# Reading a Minibinder's Interface with Ribosomal Protein eL33

The starting design is an 85-residue minibinder that lays two helices against its target, large ribosomal subunit protein eL33 from Nanoarchaeota.

Starting design: DFLEEFAEIIEDFLDILEEMAEDGASESEFRNMLQLVELLLEVFQDRIERAESRREKRYYKRELRKKKRRARRIKRMYERIIASQ

Target: MKGIVINYQRGRHTIYPNRIIVKFEGIKSKEEAGKLIGKKVLWISPGKRKFFIGKIVGTHGNKGNVRVLFKKGLPGQIINDVVFLIEDINKLKELKEKLKEAKDINQVRKILFSFFN

Folding the sequences together gives this model.
């Protein structure tokens, strides 16, 4: 499941650089968003394609947005970028076959990116 | 530097696995990520065996052993955390 990062979470006088607000596809209500609490979220940064994992810790507003907490402060590149909900990791055998045949590291990164997409 | 960059990818997933353990992720979530890490380690081993340089092969075999030990430590940590719940 894909989501779009809307912005950092903000307080009255502060911005929380390790907390973001995300809108996931097909999640339109607070009730639906609440069902996602506890699930893990993956971001793959565009440059070196570093993997960042966060956790859905709450709902944001009434239109299905969620609050996601990461352990590290996030670079601004995450804003308006795509994140993925980590659910069930199936087809690891197929992934292994593709990775064994990859010709270079760029192909490895593309295969991993596609696996989580 | 294929082996160096692949080793960095494995470290990223080990970091993710460790965070999941610390957070007390469900057994299925943790097991799935651990299986992915183990798969990456298998591919890394295969690529190390294909290296032409004996020096390079020796260096990355040592790196592989370190990563396997880290994965085992994370697994033991997870088992302790869920047992205390």
């Amino acid at each position: 499941m894909k989501g779009i990062v809307i912005n950092y979470q903000r307080g009255r006088h502060t911005i929380y650089p390790n907390r973001i607000i995300v809108k996931f596809e097909g999640i339109k209500s607070k009730e639906e968003a609440g069902k996602l609490i506890g699930k893990k979220v993956l971001w793959i940064s565009p440059g070196k394609r570093k993997f960042f994992i966060g956790k859905i810790v709450g709902t944001h507003g009434n239109k299905g947005n969620v609050r996601v907490l990461f352990k590290k402060g996030l670079p601004g590149q995450i804003i308006n970028d795509v994140v993925f909900l980590i659910e069930d990791i199936n087809k690891l055998k197929e992934l292994k076959e593709k990775l064994k045949e990859a010709k270079d590291i760029n192909q490895v990164r593309k295969i991993l990116f596609s696996f989580f997409n | 530097d294929f082996l160096e960059e692949f080793a960095e990818i494995i470290e990223d997933f080990l970091d993710i696995l460790e965070e999941m353990a610390e957070d007390g992720a469900s057994e299925s979530e943790f097991r799935n990520m651990l299986q992915l890490v183990e798969l990456l380690l298998e591919v890394f081993q295969d690529r190390i065996e294909r290296a032409e340089s004996r020096r390079e092969k020796r260096y990355y075999k040592r790196e592989l052993r370190k990563k396997k030990r880290r994965a085992r430590r994370i697994k033991r940590m997870y088992e302790r955390i869920i047992a205390s719940q």

Binder helix 1 sets Phe2, Phe6, Ile9, Phe13 and Ile16 along a hydrophobic surface that includes target Phe51, Ile53, Ile105, Val108 and Phe116. Helix 2 rests Leu36, Leu39 and Val43 against target Leu92, Lys96, Leu99 and Phe116. Below, residues belong to the binder unless marked as the target's.

Every structure here is a computed model, and every binding outcome a prediction rather than a measurement.

## Trial 1

What does A25S do in the loop between these helices?

Prediction: Computed affinity holds about level. Ala25 only grazes target Lys40, whereas serine hydrogen-bonds to it, perhaps gaining little over bonding with water. The starting design remains the baseline.

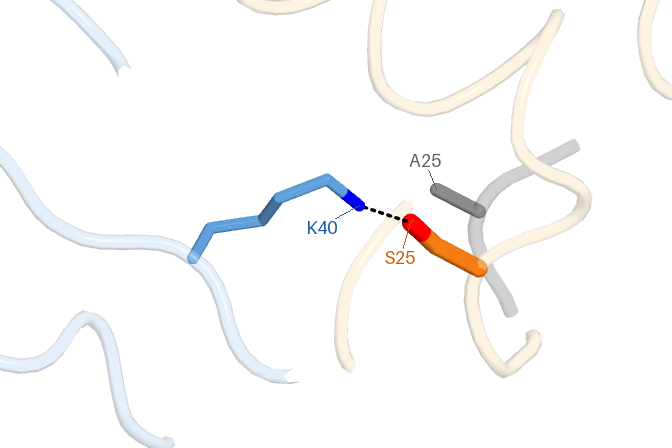
A25S beside target Lys40, with the old side chain gray, the new one orange and the target blue. These views use one predicted model apiece and draw its polar contacts as dashes; the discussion ignores those that don't recur across predictions.

## Trial 2

How does helix 2 take L39V/L40R?

Prediction: The variant is predicted to bind far worse. Leu39 lies against target Leu92 and Lys96, and Leu40 brushes target Leu99 and Leu112. No reliable pose emerges after the change, possibly because arginine brings charge into hydrophobic surroundings.

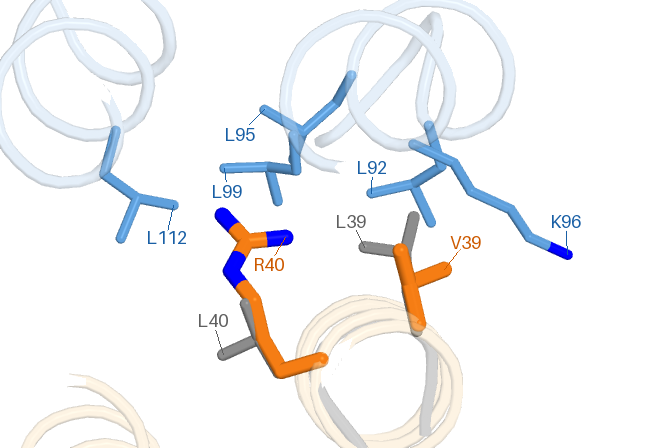
L39V/L40R laid onto the earlier pose, with target Leu92, Lys96, Leu99 and Leu112.

## Trial 3

And L39V alone?

Prediction: Modeled affinity rises, and L39V enters the baseline. Valine keeps target Leu92 and Lys96, while Val43 now also reaches that lysine. The smaller side chain may let the helix settle closer. This points to L40R as the liability in trial 2.

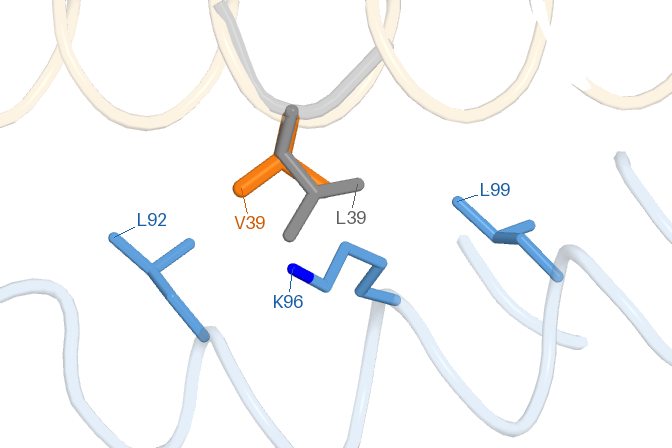
L39V with target Leu92, Lys96 and Leu99.

## Trial 4

What follows from F2I/M20Q, at opposite ends of helix 1?

Prediction: Expected affinity falls steeply, and the binder cannot be placed with confidence. Phe2 covers target Asp104, Ile105 and Val108, while Met20 skims target Lys40. Losing the broad ring is a plausible cause, though neither substitution is isolated.

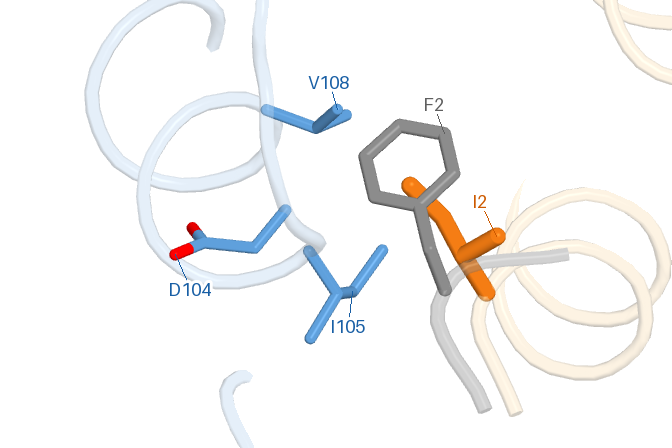
F2I with target Asp104, Ile105 and Val108.

## Trial 5

Suppose the pair is F6Q/M20Q instead?

Prediction: This design is predicted to bind worse. Phe6 rests on target Ile105 and Val108, but polar Gln6 scarcely reaches the isoleucine, suggesting lost hydrophobic packing. Position 20 stays marginal, and Glu5 loses its salt bridge to target Arg109.

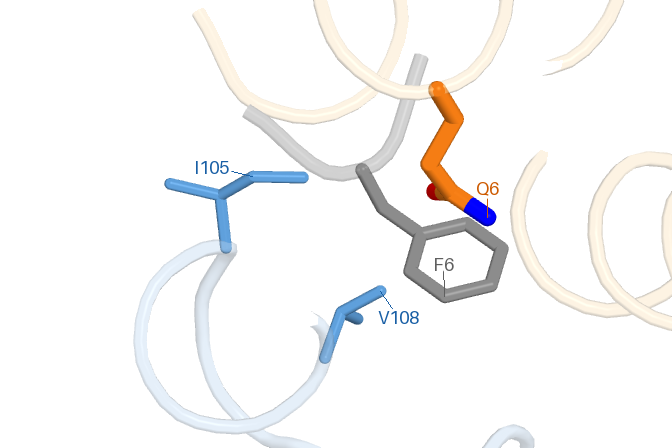
F6Q with target Ile105 and Val108.

## Trial 6

Where does M33E/V43I/D46A, all in helix 2, lead?

Prediction: Computed affinity falls sharply. In the baseline, Met33 meets target Ile86, Val43 target Lys96 and Leu99, and Asp46 target Lys100. Charge beside an isoleucine or extra bulk at 43 could hurt, but there is no trustworthy pose to consult.

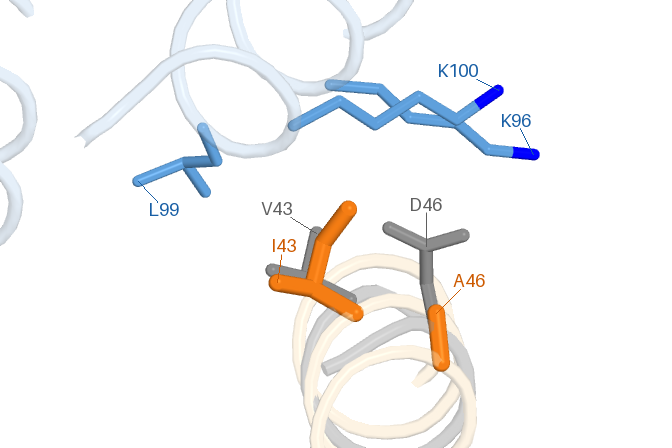
V43I/D46A with target Lys96, Leu99 and Lys100.

## Trial 7

What if E5D/E42D shortens an acid on each helix?

Prediction: The pair is predicted to bind better, and both join the baseline. Asp42 retains the salt bridge to target Lys96. Asp5 stays against target Ile105 but gives up the bridge to target Arg109. These contacts do not explain the gain.

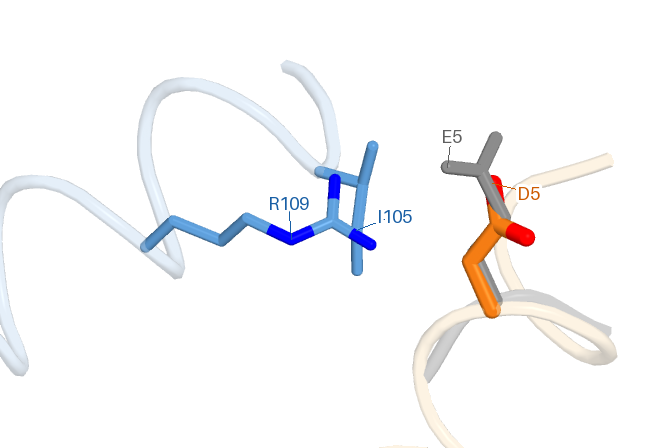
E5D with target Ile105 and Arg109.

## Trial 8

How does D12F/D46E fare?

Prediction: Modeled affinity falls a long way. Asp12, midway along helix 1, touches target Lys50 and hydrogen-bonds to the backbone of target Phe51. Phenylalanine trades those contacts for wider packing across target Leu42, Phe51, Phe52 and Ile53, and Glu46 adds a salt bridge to target Lys100. The polar contact may be worth more than these additions.

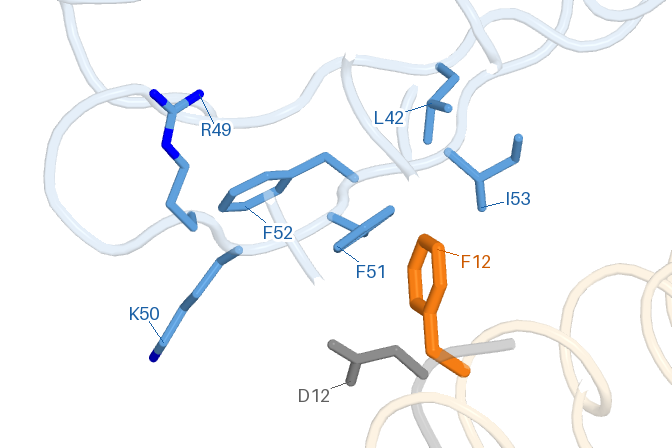
D12F with target Leu42, Lys50, Phe51, Phe52 and Ile53.

## Trial 9

What about F2I/E22T in helix 1?

Prediction: Binding is predicted to worsen. Ile2 keeps target Asp104 but loses target Ile105 and Val108, while position 22 hardly meets target Lys71 either way. As in trial 4, suspicion rests on the missing ring.

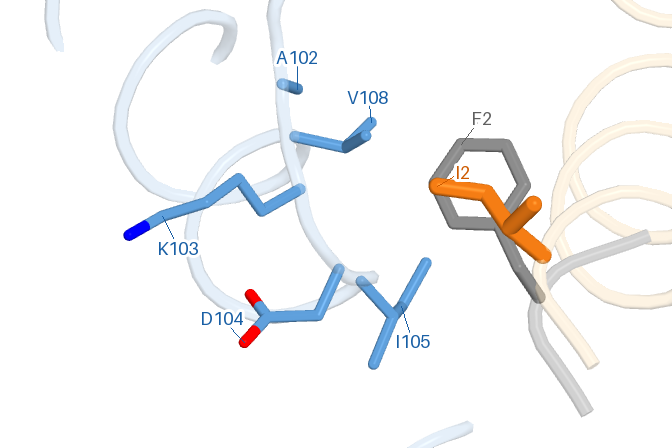
F2I beside target Asp104, Ile105 and Val108.

## Trial 10

Do the lysines of E19K/R50K make a difference?

Prediction: Expected affinity falls greatly. Glu19 leans on target Ile53, and Arg50 hydrogen-bonds to the backbone of target Lys100. Neither lysine holds a lasting contact, and nearby target lysines may repel Lys19.

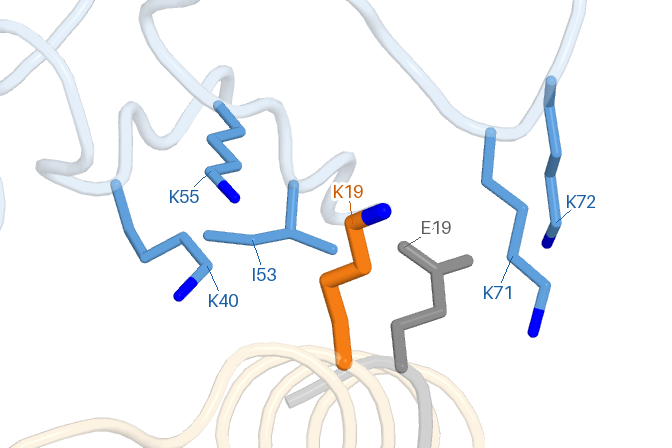
E19K with target Lys40, Ile53, Lys55, Lys71 and Lys72.

## Trial 11

What comes of I16E/N32Y, one substitution per helix?

Prediction: Much worse binding is predicted, with no dependable pose. Ile16 sits on target Phe51 and Ile53, and Asn32 on target Ile89. Burying glutamate is probably costly, though tyrosine's bulk may contribute.

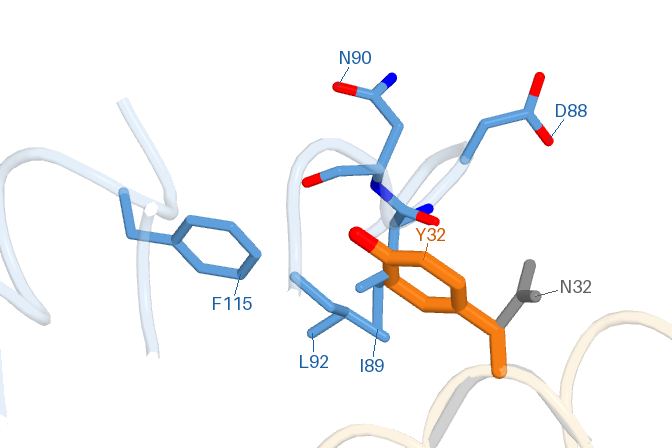
N32Y laid onto the earlier pose, with target Asp88, Ile89 and Leu92.

## Trial 12

Which way does D5E/I16V move things?

Prediction: Computed affinity falls. Glu5 restores the salt bridge to target Arg109, while the shorter Val16 keeps target Ile53 but loses target Phe51. The lost packing may outweigh the bridge, which already looks dispensable in trial 7.

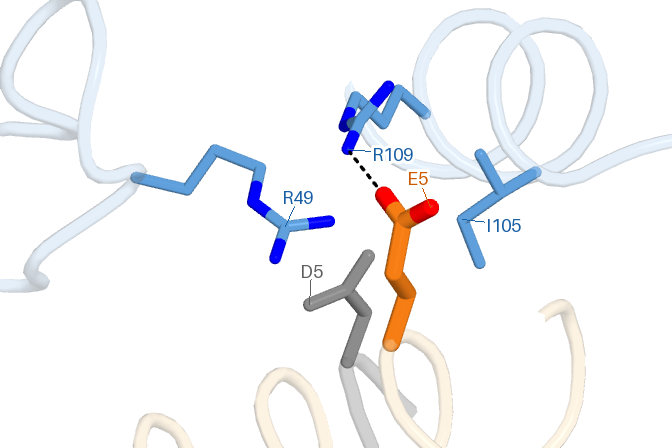
D5E with target Arg49, Ile105 and Arg109.

## Trial 13

Does R47H matter, further along helix 2?

Prediction: Binding is predicted to be about the same, so the baseline stands. Arginine hydrogen-bonds to the target backbone at Leu99 and Ala102. Histidine keeps the former bond and lies against target Lys100, apparently an even trade.

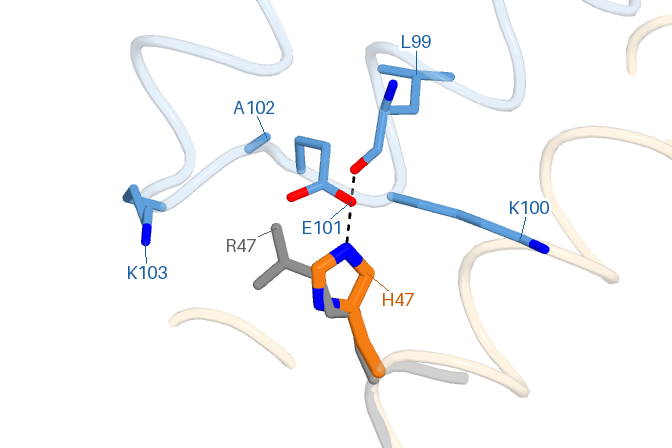
R47H with target Leu99, Lys100 and Ala102.

## Trial 14

How does helix 1 respond to I9L/D12S?

Prediction: The variant is expected to bind worse. Both positions still meet target Phe51, but Leu9 exchanges target Ile105 for target Leu112, and Ser12 keeps the backbone hydrogen bond while losing target Lys50. Phe6 also leaves target Ile105, so looser packing may be responsible.

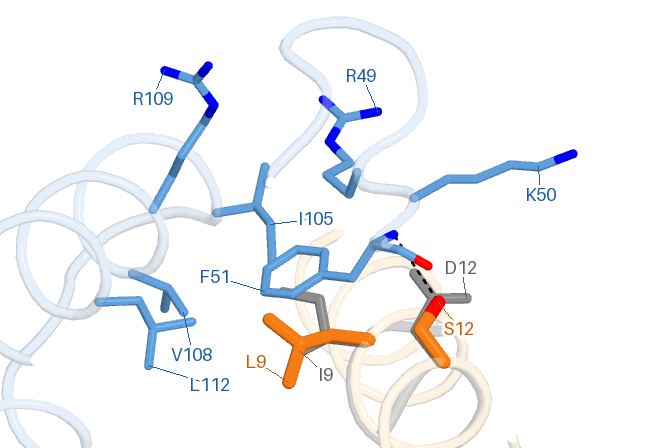
I9L/D12S with target Lys50, Phe51, Ile105 and Leu112.

## Trial 15

What happens with D12N/A25S/R47H?

Prediction: Modeled affinity rises sharply, and all three enter the baseline. Asn12 preserves aspartate's contacts with target Lys50 and Phe51, without the charge. Ser25 adds a hydrogen bond to target Lys40, which also gains a salt bridge from Glu29. His47 bonds to the target backbone at Leu99 and Lys100, releasing target Ala102. Since A25S and R47H each change little alone, the gain may come from Asn12 or from the combination.

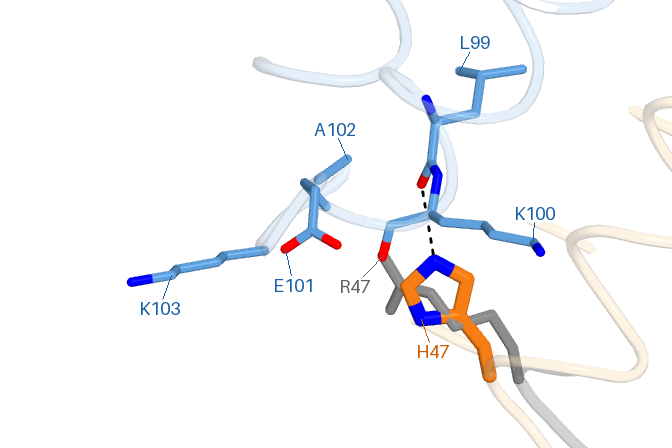
R47H beside target residues Leu99 through Lys103.

## Trial 16

What is the effect of F13T/E19L/N32H?

Prediction: This design is predicted to bind far worse. Phe13 spans target Phe51 and Phe116, but threonine reaches only the former, and Asn12 loses its backbone bond to target Phe51. Leu19 drops target Lys71. Position 32 moves from target Ile89 to hydrogen bonds with target Glu87 and Asp88, seemingly too little compensation.

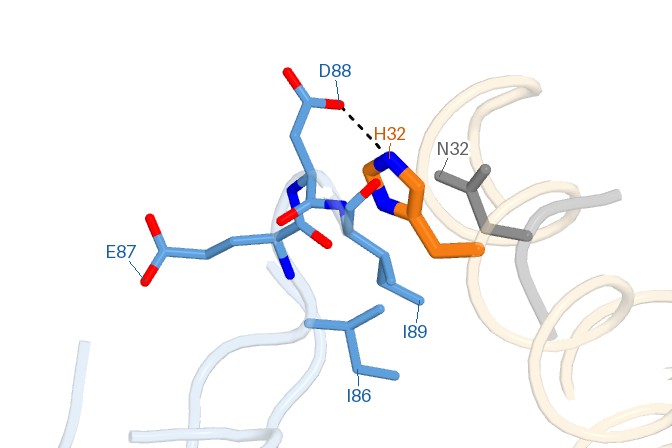
N32H with target Ile86, Glu87, Asp88 and Ile89.

## Trial 17

What does L36Y bring to helix 2?

Prediction: Expected affinity falls steeply. Leucine touches target Phe116, and tyrosine adds target Ile89 and Phe115. Yet helix 1 loses contacts with target Lys50, Ile53 and Leu112, suggesting that the larger ring shifts the whole binder.

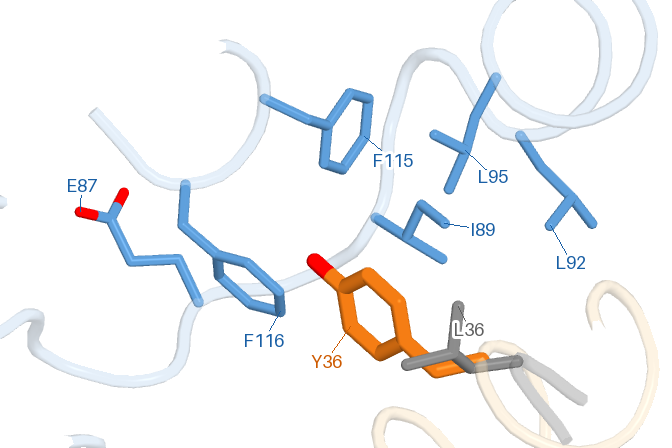
L36Y with target Ile89, Leu92, Phe115 and Phe116.

## Trial 18

And S25Q, back in the loop?

Prediction: Far worse binding is predicted. Glutamine lies against target Lys40 without serine's hydrogen bond. Glu19 and Asp23 now pair with that lysine, while Ile16 loses target Phe51. The longer side chain probably disturbs how helix 1 sits.

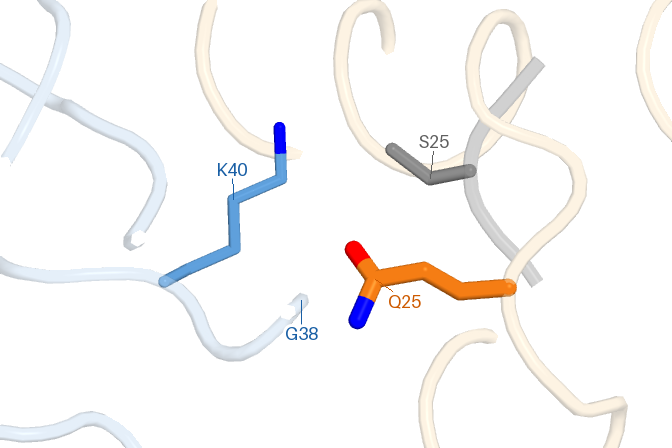
S25Q with target Gly38 and Lys40.

## What this target wants

The best design comes from trial 15. It carries E5D/D12N/A25S/L39V/E42D/R47H and is predicted to bind far better than the start, with a confidently modeled interface.

Final design: DFLEDFAEIIENFLDILEEMAEDGSSESEFRNMLQLVEVLLDVFQDHIERAESRREKRYYKRELRKKKRRARRIKRMYERIIASQ

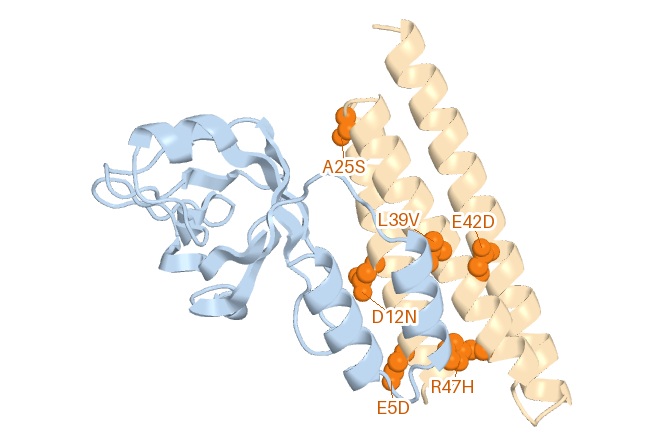
The final complex, target pale blue and binder pale orange, with side chains that differ from the start as orange spheres.

The predictions favor a hydrophobic stripe on helix 1, with phenylalanines at 2, 6 and 13 and isoleucines at 9 and 16, covering target Phe51, Ile53, Ile105, Val108 and Phe116. On helix 2 they favor modest aliphatic side chains: Leu36, Val39 and Val43. Single substitutions support the choices at 36 and 39, while the others are inferred from combined changes.

Around that core, the models prefer compact polar groups: Asn12 at the backbone of target Phe51, Ser25 at target Lys40, and aspartates at 5 and 42. Acids face the target's lysines, and His47 and Arg50 bond to its backbone.

The predictions argue against charge at 16 or 40, trimming the phenylalanines, lysine at 19, and bulk at 12, 25 or 36. An added contact seems worth little when it unsettles the fit elsewhere.